# Designing a minibinder against a bacterial cupin

An arginine stands beside a pocket lined with histidines and aromatic rings, offering positive charge and hydrogen bonds at the edge of an enclosed cavity. It belongs to a bacterial cupin domain-containing protein, the target of the 72-residue minibinder studied here. All structures and binding changes came from computational modelling, and none was measured.

Target sequence: MSSCELPQPGHAASGKPDSARSARVTAAGSRVHRFTPGNVNAWSGVPLQDYKAAATHHCGVTRSVLVGEHGERTSFHVRYFEIEPGGFTTRERHVHEHVVFVLRGSGVALLGDTEHELRFGDTLYIAPNEVHQLRNTSTEESFGFLCMVDAVRDVPIPVNR

Starting binder: MDPLEEIYIIAYDFIKENKDKLSDKELSAELKKRLAARVKKADPKDKPEYAKSAKSALADAPAMVKGKMDPI

Predicted complex (target, then binder):
Amino acid sequence: MSSCELPQPGHAASGKPDSARSARVTAAGSRVHRFTPGNVNAWSGVPLQDYKAAATHHCGVTRSVLVGEHGERTSFHVRYFEIEPGGFTTRERHVHEHVVFVLRGSGVALLGDTEHELRFGDTLYIAPNEVHQLRNTSTEESFGFLCMVDAVRDVPIPVNR
Amino acid sequence: MDPLEEIYIIAYDFIKENKDKLSDKELSAELKKRLAARVKKADPKDKPEYAKSAKSALADAPAMVKGKMDPI
Repeated sequence: MSSCELPQPGHAASGKPDSARSARVTAAGSRVHRFTPGNVNAWSGVPLQDYKAAATHHCGVTRSVLVGEHGERTSFHVRYFEIEPGGFTTRERHVHEHVVFVLRGSGVALLGDTEHELRFGDTLYIAPNEVHQLRNTSTEESFGFLCMVDAVRDVPIPVNR
Repeated sequence: MDPLEEIYIIAYDFIKENKDKLSDKELSAELKKRLAARVKKADPKDKPEYAKSAKSALADAPAMVKGKMDPI
């Protein structure tokens, strides 16, 4: 049994957060997005967006870009997607990879021609050109996950098969 | 190759080749012609799926031009 003690900050300039709804940004450009659980999970300073404008078939998906649209120089983006009960993403393939981390609920990932159950805390790697689709098989609870991708990436190709 | 996949490849390739050469209006009109030609050429049993796919790709063309066809 042990504990870790961190040095206490020695400066008095602390302590004036304005709003839990805004990101807190330092002079160097670092920032904190406060998490608020809800019907749709949200982060302060991060707009809730539609999953995509594309006409390809999808249902009940929203996205929040946590890293990648806020002036960062990273070579990757981090997005949070949430799928309503019974919803699903477009079935598609592309060269860029995905790294997925489940943060809410559970669902199913189609990878190639096989389905895989995903639960809270599971991670998923999607290889180049693997056909994939995520579905929320729950009737009551949302399915939410992080998705990390290259910042510069190819466009998706939707598929029916 | 399934019709949806094929149609979207045709649309992406066309836009990639021509977006710097044609206006958005010209791109849309010419893409429509190209996809209609592909539908007409399809085996009769597959034409409904090609036609549906072409309609979807034409609706997405503005997003393709703007680079907003973001995957999951």

That arginine was the target's Arg79. In the starting model, the binder's C-terminal tail reached past it and placed Ile72 in the pocket. The binder's first helix lay along the target's terminal loop, Val155 to Arg161, and its third helix met the target near Ala55. Each candidate carried several binder mutations and was compared with the running best, initially the starting design.

## Candidate 1

The combination of p.Asp2Gly, p.Asp60Glu, p.Met69His and p.Ile72Tyr was predicted to impair binding severely. No reliable pose emerged. Ile72 had packed against the target's Tyr51, Phe81, Thr89, Leu134 and Phe145, a space perhaps too tight for tyrosine. Glycine also removed the side chain that had met the target's Asn160.

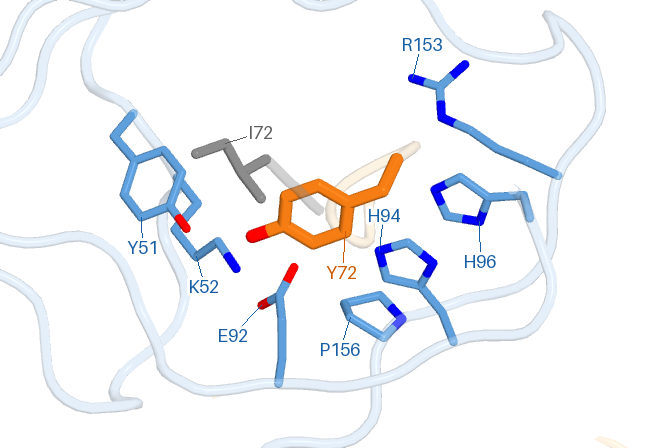
The p.Ile72Tyr variant is laid onto the earlier pose near target Tyr51, Glu92 and His94, with the old side chain gray, the new one orange and target residues blue. In every panel, a dashed line is a polar contact in that particular model; the discussion ignores those that don't recur across predictions.

## Candidate 2

With p.Leu4Ile, p.Glu5Ile, p.Asp70Thr and p.Ile72Met, the modelled interface deteriorated sharply. The binder could not be placed with confidence. Its Asp70 had formed salt bridges with the target's Arg63, Arg79 and Arg153, and Glu5 had paired with the target's Arg93. Neutral replacements could not supply that attraction, a plausible cause of the loss.

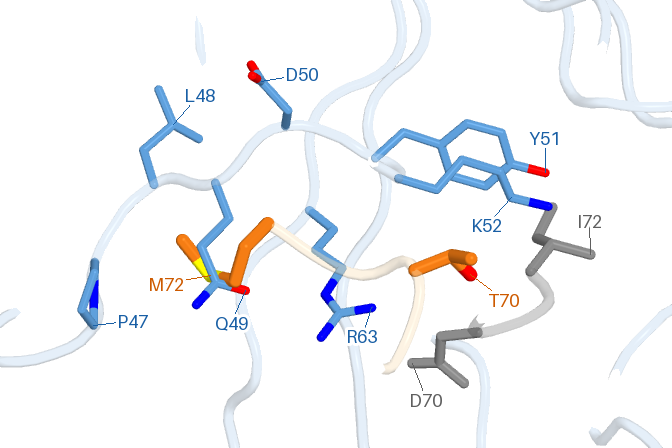
The p.Ile72Met and p.Asp70Thr variant is overlaid on the earlier pose near target Tyr51, Lys52 and Arg63.

## Candidate 3

Together, p.Leu4Ser, p.Asp60Asn and p.Ile72Phe were expected to reduce affinity. Phe72 lay outside the pocket, against the target's Arg93 and Ile157, suggesting that the ring was too bulky to enter. Ser4 traded leucine's packing for hydrogen bonds to the target's Pro158 backbone and Asn160, while Asn60 shifted from the target's Ala54 and Ala55 to Val155.

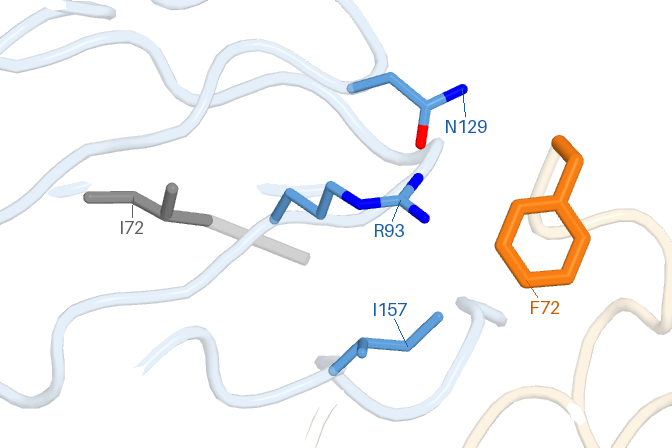
The p.Ile72Phe site appears with target Arg93 and Ile157, the old binder laid onto the new pose.

## Candidate 4

The set p.Pro3Asn, p.Tyr8His, p.Ser56Thr and p.Ile72Val was computed to be unfavorable. Val72 stayed in the pocket but no longer reached the target's Phe81, Leu134 or Phe145. On the first helix, the smaller His8 lost the target's Thr56. Asn3 gained a hydrogen bond to the target's Asn160, while the binder's Glu49 lost its links to Asn160 and Arg161. Any of these losses could have mattered.

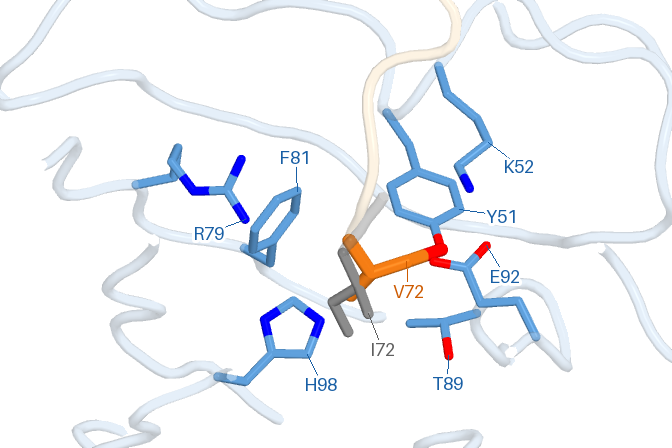
The p.Ile72Val site is shown among target Tyr51, Phe81, Thr89 and His98.

## Candidate 5

Introducing p.Leu4Ser, p.Glu5Gln and p.Asp60Phe was predicted to destabilize the complex greatly. Its geometry was left uncertain. Glutamine lacked the charge that had paired with the target's Arg93, and serine offered little to cover Pro158 and Val159. On the third helix, phenylalanine could not reproduce aspartate's hydrogen bond to the target's Ala55 backbone.

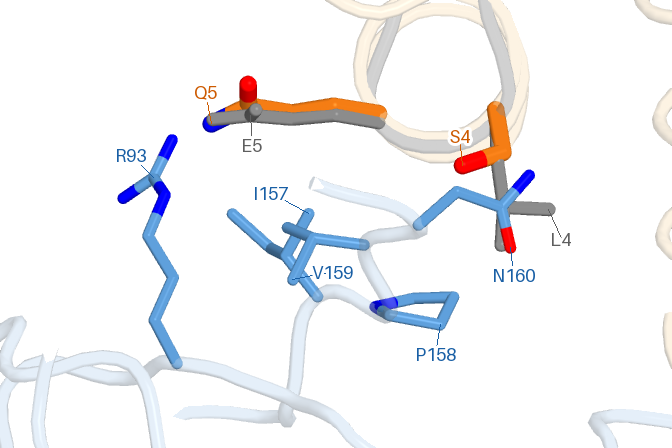
The p.Glu5Gln and p.Leu4Ser variant is superposed on the earlier pose beside target Arg93, Pro158 and Val159.

## Candidate 6

The mutations p.Ile9Val, p.Tyr12Val and p.Pro71Tyr were predicted to improve binding, and this design became the running best. Pro71 had rested on the target's His94, His96 and Pro156. Tyr71 instead packed against Tyr51, Lys52, Thr90, Glu92 and Pro156 and hydrogen-bonded to Lys52 and Thr56, as suits a ring with a polar tip.

On the first helix, Val9 kept the target's Ile157, which Val12 and Tyr8 now also touched, although position 12 lost its hydrogen bond to the Pro156 backbone. Either the tail or the repacked helix could have supplied the gain.

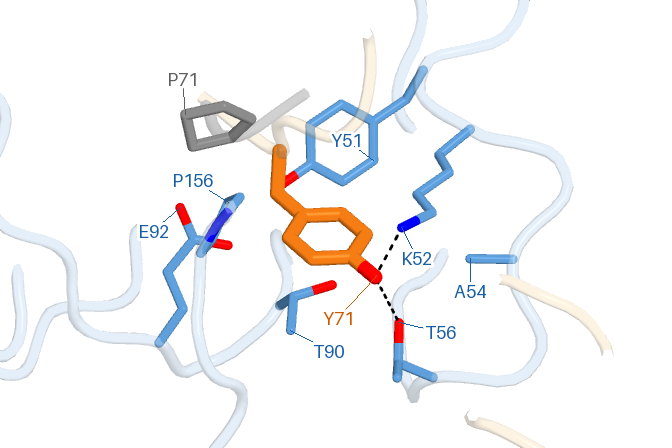
The p.Pro71Tyr site is drawn with target Tyr51, Lys52, Thr56 and Glu92.

## Candidate 7

The modelled interface deteriorated badly under p.Asp2His, p.Tyr71Ile and p.Ile72Asn. No dependable arrangement was found. Isoleucine lacked the ring and hydroxyl of Tyr71, and asparagine put a polar amide where Ile72 had met the target's Leu134 and Phe145, probably a poor match.

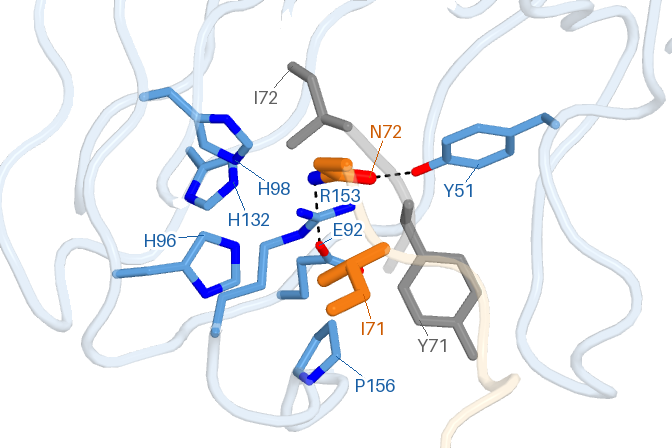
The p.Ile72Asn and p.Tyr71Ile sites appear near target Tyr51, His98 and Pro156.

## Candidate 8

Combining p.Asp2Leu, p.Leu4Phe and p.Tyr71Phe was expected to reduce affinity greatly. The pose was unresolved. Phenylalanine retained the ring at position 71 but not the hydroxyl available to the target's Lys52 and Thr56. The other mutations altered both binder residues flanking Pro3 against the target's Asn160, so the hydroxyl's value remained unclear.

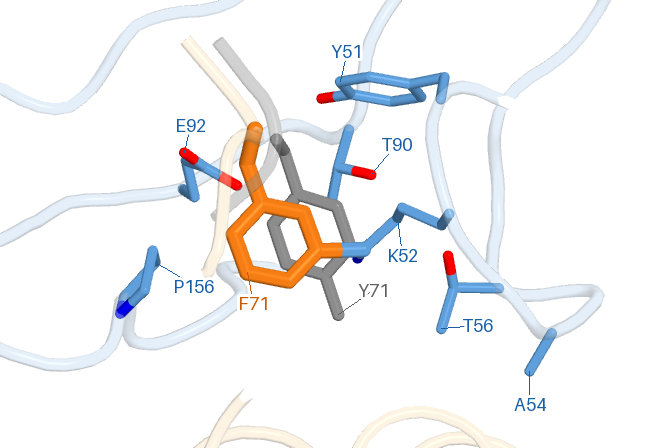
The p.Tyr71Phe site is shown with target Tyr51, Lys52 and Thr56.

## Candidate 9

The trio p.Tyr8Trp, p.Asp60Gln and p.Tyr71Asn was predicted to impair binding. Trp8 kept the same partners as tyrosine. Asn71 hydrogen-bonded to the target's Glu92 and His94 but gave up packing against Tyr51 and Lys52, and neutral Gln60 lost the salt bridge that Asp60 had made with Lys52 in the running best. The new polar contacts apparently did not compensate.

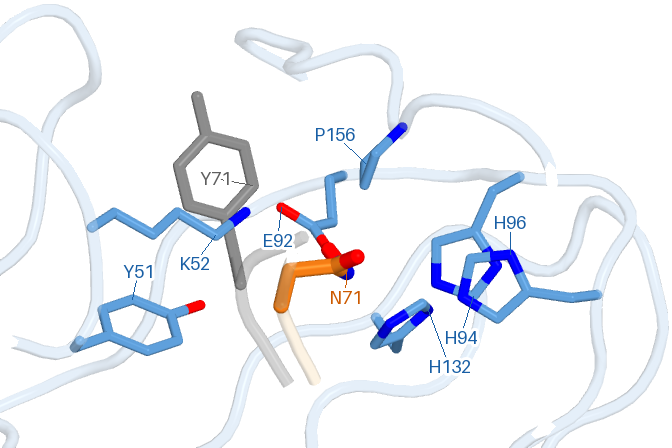
The p.Tyr71Asn site is drawn among target Glu92, His94 and Pro156.

## Candidate 10

Taken together, p.Glu5Asp, p.Ser56Glu and p.Asp70Glu were computed to be highly unfavorable. The model settled on no credible pose. Both acidic swaps preserved charge but changed reach, so the salt bridges to the target's arginines may depend on side-chain length. Glu56 also added bulk where serine had only grazed the target's Ala55 and Thr56.

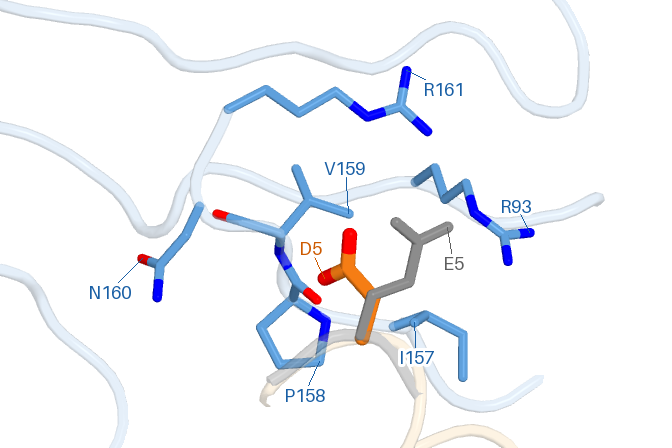
The p.Glu5Asp variant is laid over the earlier pose near target Arg93, Ile157 and Val159.

## Candidate 11

A large destabilization of the complex was predicted for p.Leu4Lys, p.Glu49Val and p.Tyr71Met. Contacts could not be assigned with confidence. Lysine brought charge to a position that had covered the target's Pro158 and Val159, valine could not repeat the hydrogen bond from Glu49 to the target's Asn160, and methionine lacked tyrosine's ring and hydroxyl.

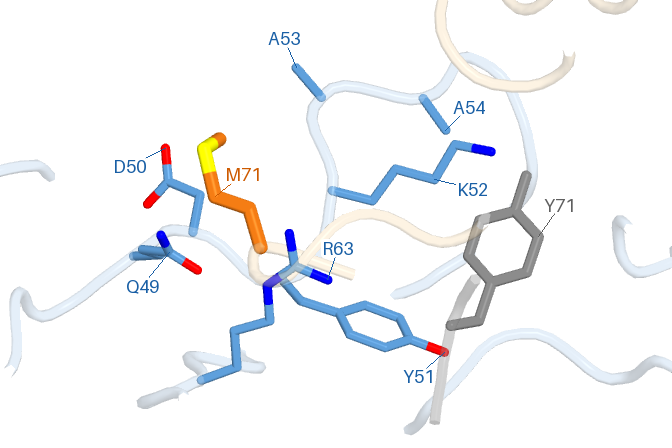
The p.Tyr71Met variant is overlaid on the earlier pose beside target Tyr51, Lys52 and Ala54.

## Candidate 12

With p.Met1Leu, p.Glu5Asp, p.Val9Glu and p.Ile72Leu, expected affinity fell steeply. The binder's placement was doubtful. Glu9 introduced a carboxylate where valine had touched the target's hydrophobic Ile157, and Asp5 again shortened the partner of Arg93. Either might have mattered more than the altered branching of Leu72.

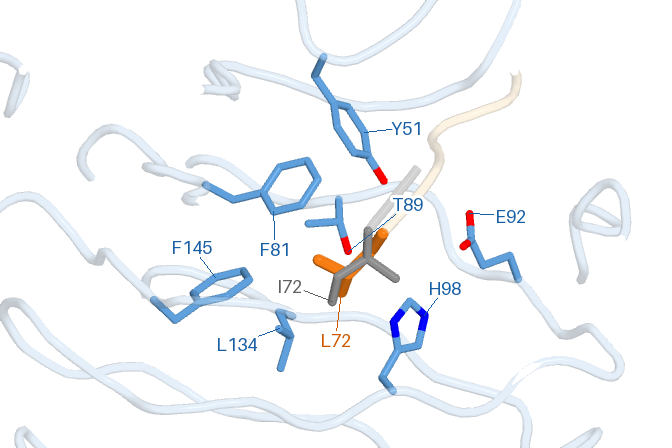
The p.Ile72Leu site appears among target Phe81, Leu134 and Phe145.

## Candidate 13

The mutations p.Leu4Tyr, p.Glu49Asp and p.Asp70Glu were predicted to impair binding markedly. No trustworthy pose resulted. As in candidate 10, the longer Glu70 may have fitted the target's arginine cluster poorly, although a bulky Tyr4 against the terminal loop and a shorter Asp49 offered other explanations.

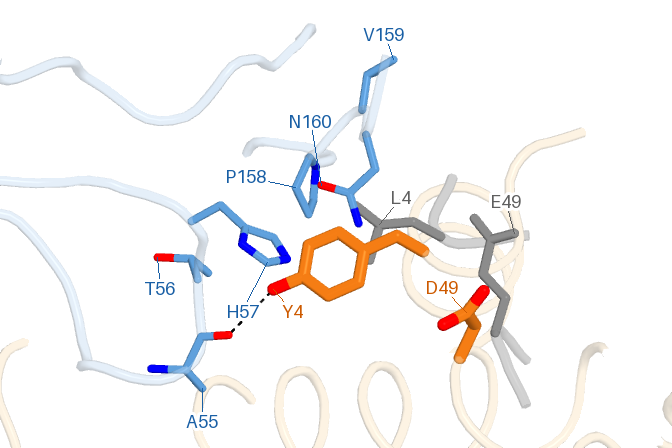
The p.Leu4Tyr and p.Glu49Asp sites are shown near target Pro158, Val159 and Asn160.

## Candidate 14

The modelled interface improved with p.Ser53Ala, p.Ala59Lys, p.Lys68Asp and p.Ile72Val, giving a new running best. Val72 packed against the target's Tyr51, Phe81, Thr89 and Phe145, and its backbone hydrogen-bonded to His94, His98 and His132. The binder's Tyr71 moved away from the target's Lys52, Thr90 and Glu92, settling against His94 and bonding through its backbone to Arg79. On the third helix, Lys59 and Asp60 gained packing on the target's Ala55.

Ala53 and Asp68 made no lasting contact, though an acid at 68 may suit the arginine-rich surroundings. Val72 had also appeared in the unfavorable candidate 4, so its value may depend on its neighbours, and it cannot be credited alone.

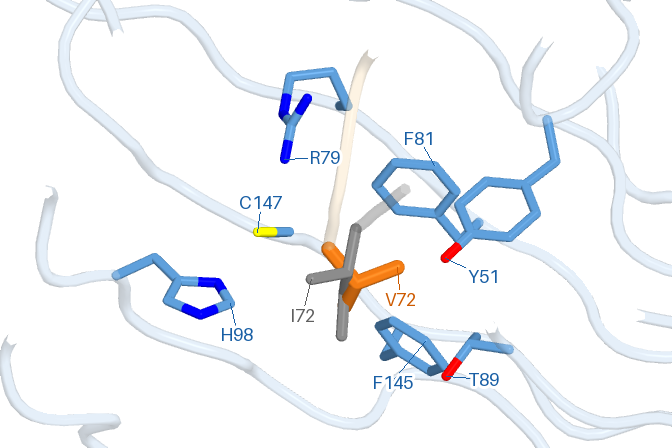
The p.Ile72Val site is drawn with target Tyr51, Phe81, Thr89 and Phe145.

## Candidate 15

Adding p.Leu4Lys, p.Tyr8Trp, p.Val9Asp and p.Ser56Asn was computed to be strongly unfavorable. The model gave no firm pose. Leu4 and Val9 had packed against the target's Pro158 and Ile157, respectively, and charges at both positions probably disrupted this hydrophobic seam.

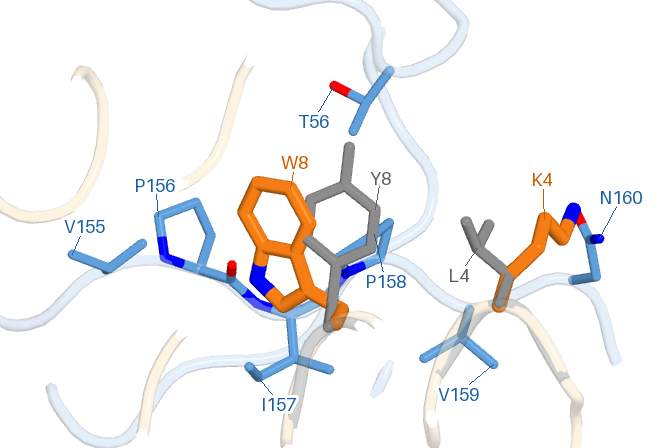
The p.Tyr8Trp and p.Leu4Lys variant is superposed on the earlier pose along target Thr56, Ile157 and Pro158.

## Candidate 16

The set p.Met1Ile, p.Asp2Leu, p.Pro3Val and p.Met69Gln was predicted to destabilize the complex substantially. The binder shifted. Gln69 left methionine's site on the target's Val155 and Pro156 and hydrogen-bonded to Arg63 and His77, while the binder's Asp70 lost its salt bridges to Arg79 and Arg153. Leu2 still touched the target's Asn160 and Arg161 but no longer bonded to their backbone. Met69 may therefore help hold the tail in register.

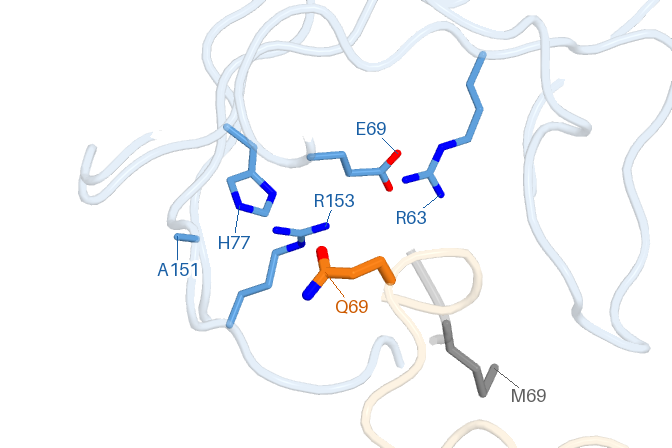
The p.Met69Gln site appears with target Arg63, His77 and Arg153, the old binder laid onto the new pose.

## Candidate 17

Affinity was expected to drop sharply with p.Asp2Gly, p.Leu4Arg, p.Glu5Lys and p.Tyr8Ile. The binding mode was indeterminate. Lys5 reversed the charge facing the target's Arg93, and Arg4 added another positive charge nearby, making repulsion plausible. Ile8 also removed the ring that had spanned the target's Thr56, Ile157 and Pro158.

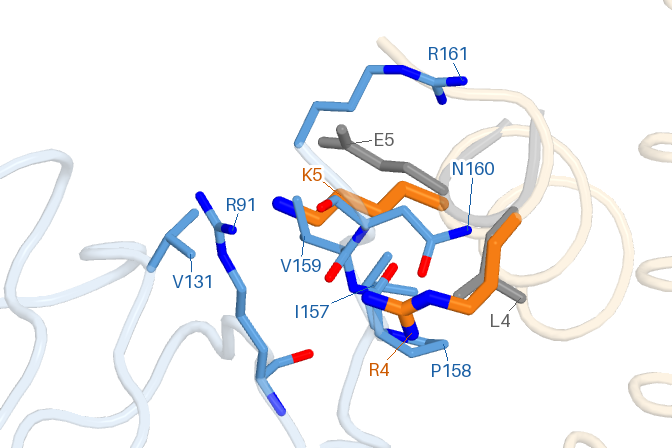
The p.Glu5Lys and p.Leu4Arg variant is laid onto the earlier pose near target Ile157, Val159 and Arg161.

## Candidate 18

Under p.Asp2His, p.Val12Tyr, p.Ser56Leu and p.Tyr71His, the modelled interface deteriorated greatly. No convincing pose remained. Tyr71 had lain against the target's His94, Arg153 and Pro156 and hydrogen-bonded to Asp154, a span histidine may not cover. Tyr12 had been accommodated in the starting design, so its bulk alone was an insufficient explanation.

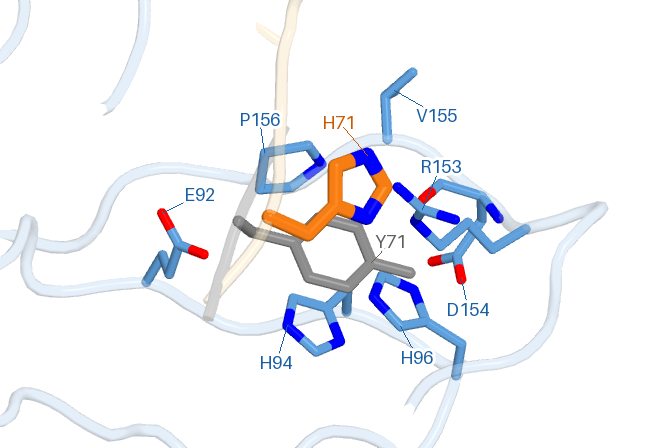
The p.Tyr71His site is shown among target His94, Arg153, Asp154 and Pro156.

## Candidate 19

The combination p.Leu4Ser, p.Tyr8Trp and p.Glu49Val was predicted to impair binding severely. The complex could not be modelled with confidence. Glu49 had only brushed the target's Asn160 in the running best, which made the first helix the likelier source: serine removed hydrophobic cover from the target's Pro158, and tryptophan enlarged the neighbouring ring.

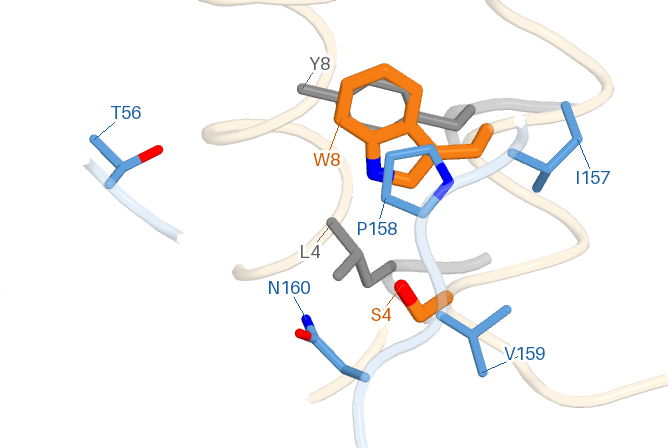
The p.Tyr8Trp and p.Leu4Ser sites are drawn beside target Thr56, Ile157 and Pro158.

## The overall best design

Candidate 14, which also carried the mutations of candidate 6, was the overall best. Its interface was modelled with confidence, and it was predicted to bind far better than the starting design.

Final binder: MDPLEEIYVIAVDFIKENKDKLSDKELSAELKKRLAARVKKADPKDKPEYAKAAKSALKDAPAMVKGDMDYV

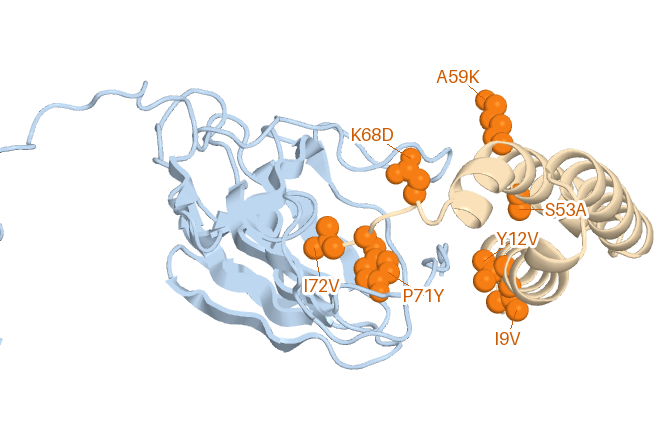
The whole final complex is shown with the target pale blue, the binder pale orange and side chains that differ from the start as orange spheres.

## What the target wants from a binder

Because mutations always came in groups, these preferences are inferences. In the binder's tail, the predictions favored a compact, branched hydrophobe at 72, valine or isoleucine, whose backbone could bond within the pocket. They favored tyrosine at 71, aspartate at 70 for the target's Arg63, Arg79 and Arg153, and methionine at 69 against its Val155 and Pro156.

Along the target's terminal loop, the favored binder presented Leu4, Tyr8, Val9 and Val12 as a hydrophobic face, with Asp2 bonding to the loop's backbone and Glu5 pairing with the target's Arg93. The binder's Lys59 and Asp60 added support at the target's Ala55.

The predictions argued against aromatic or polar side chains at 72, charges at 4 or 9, and replacing Asp2, Glu5 or Asp70. At positions 5 and 70, even exchanging one acid for the other occurred only in designs predicted to bind much more weakly.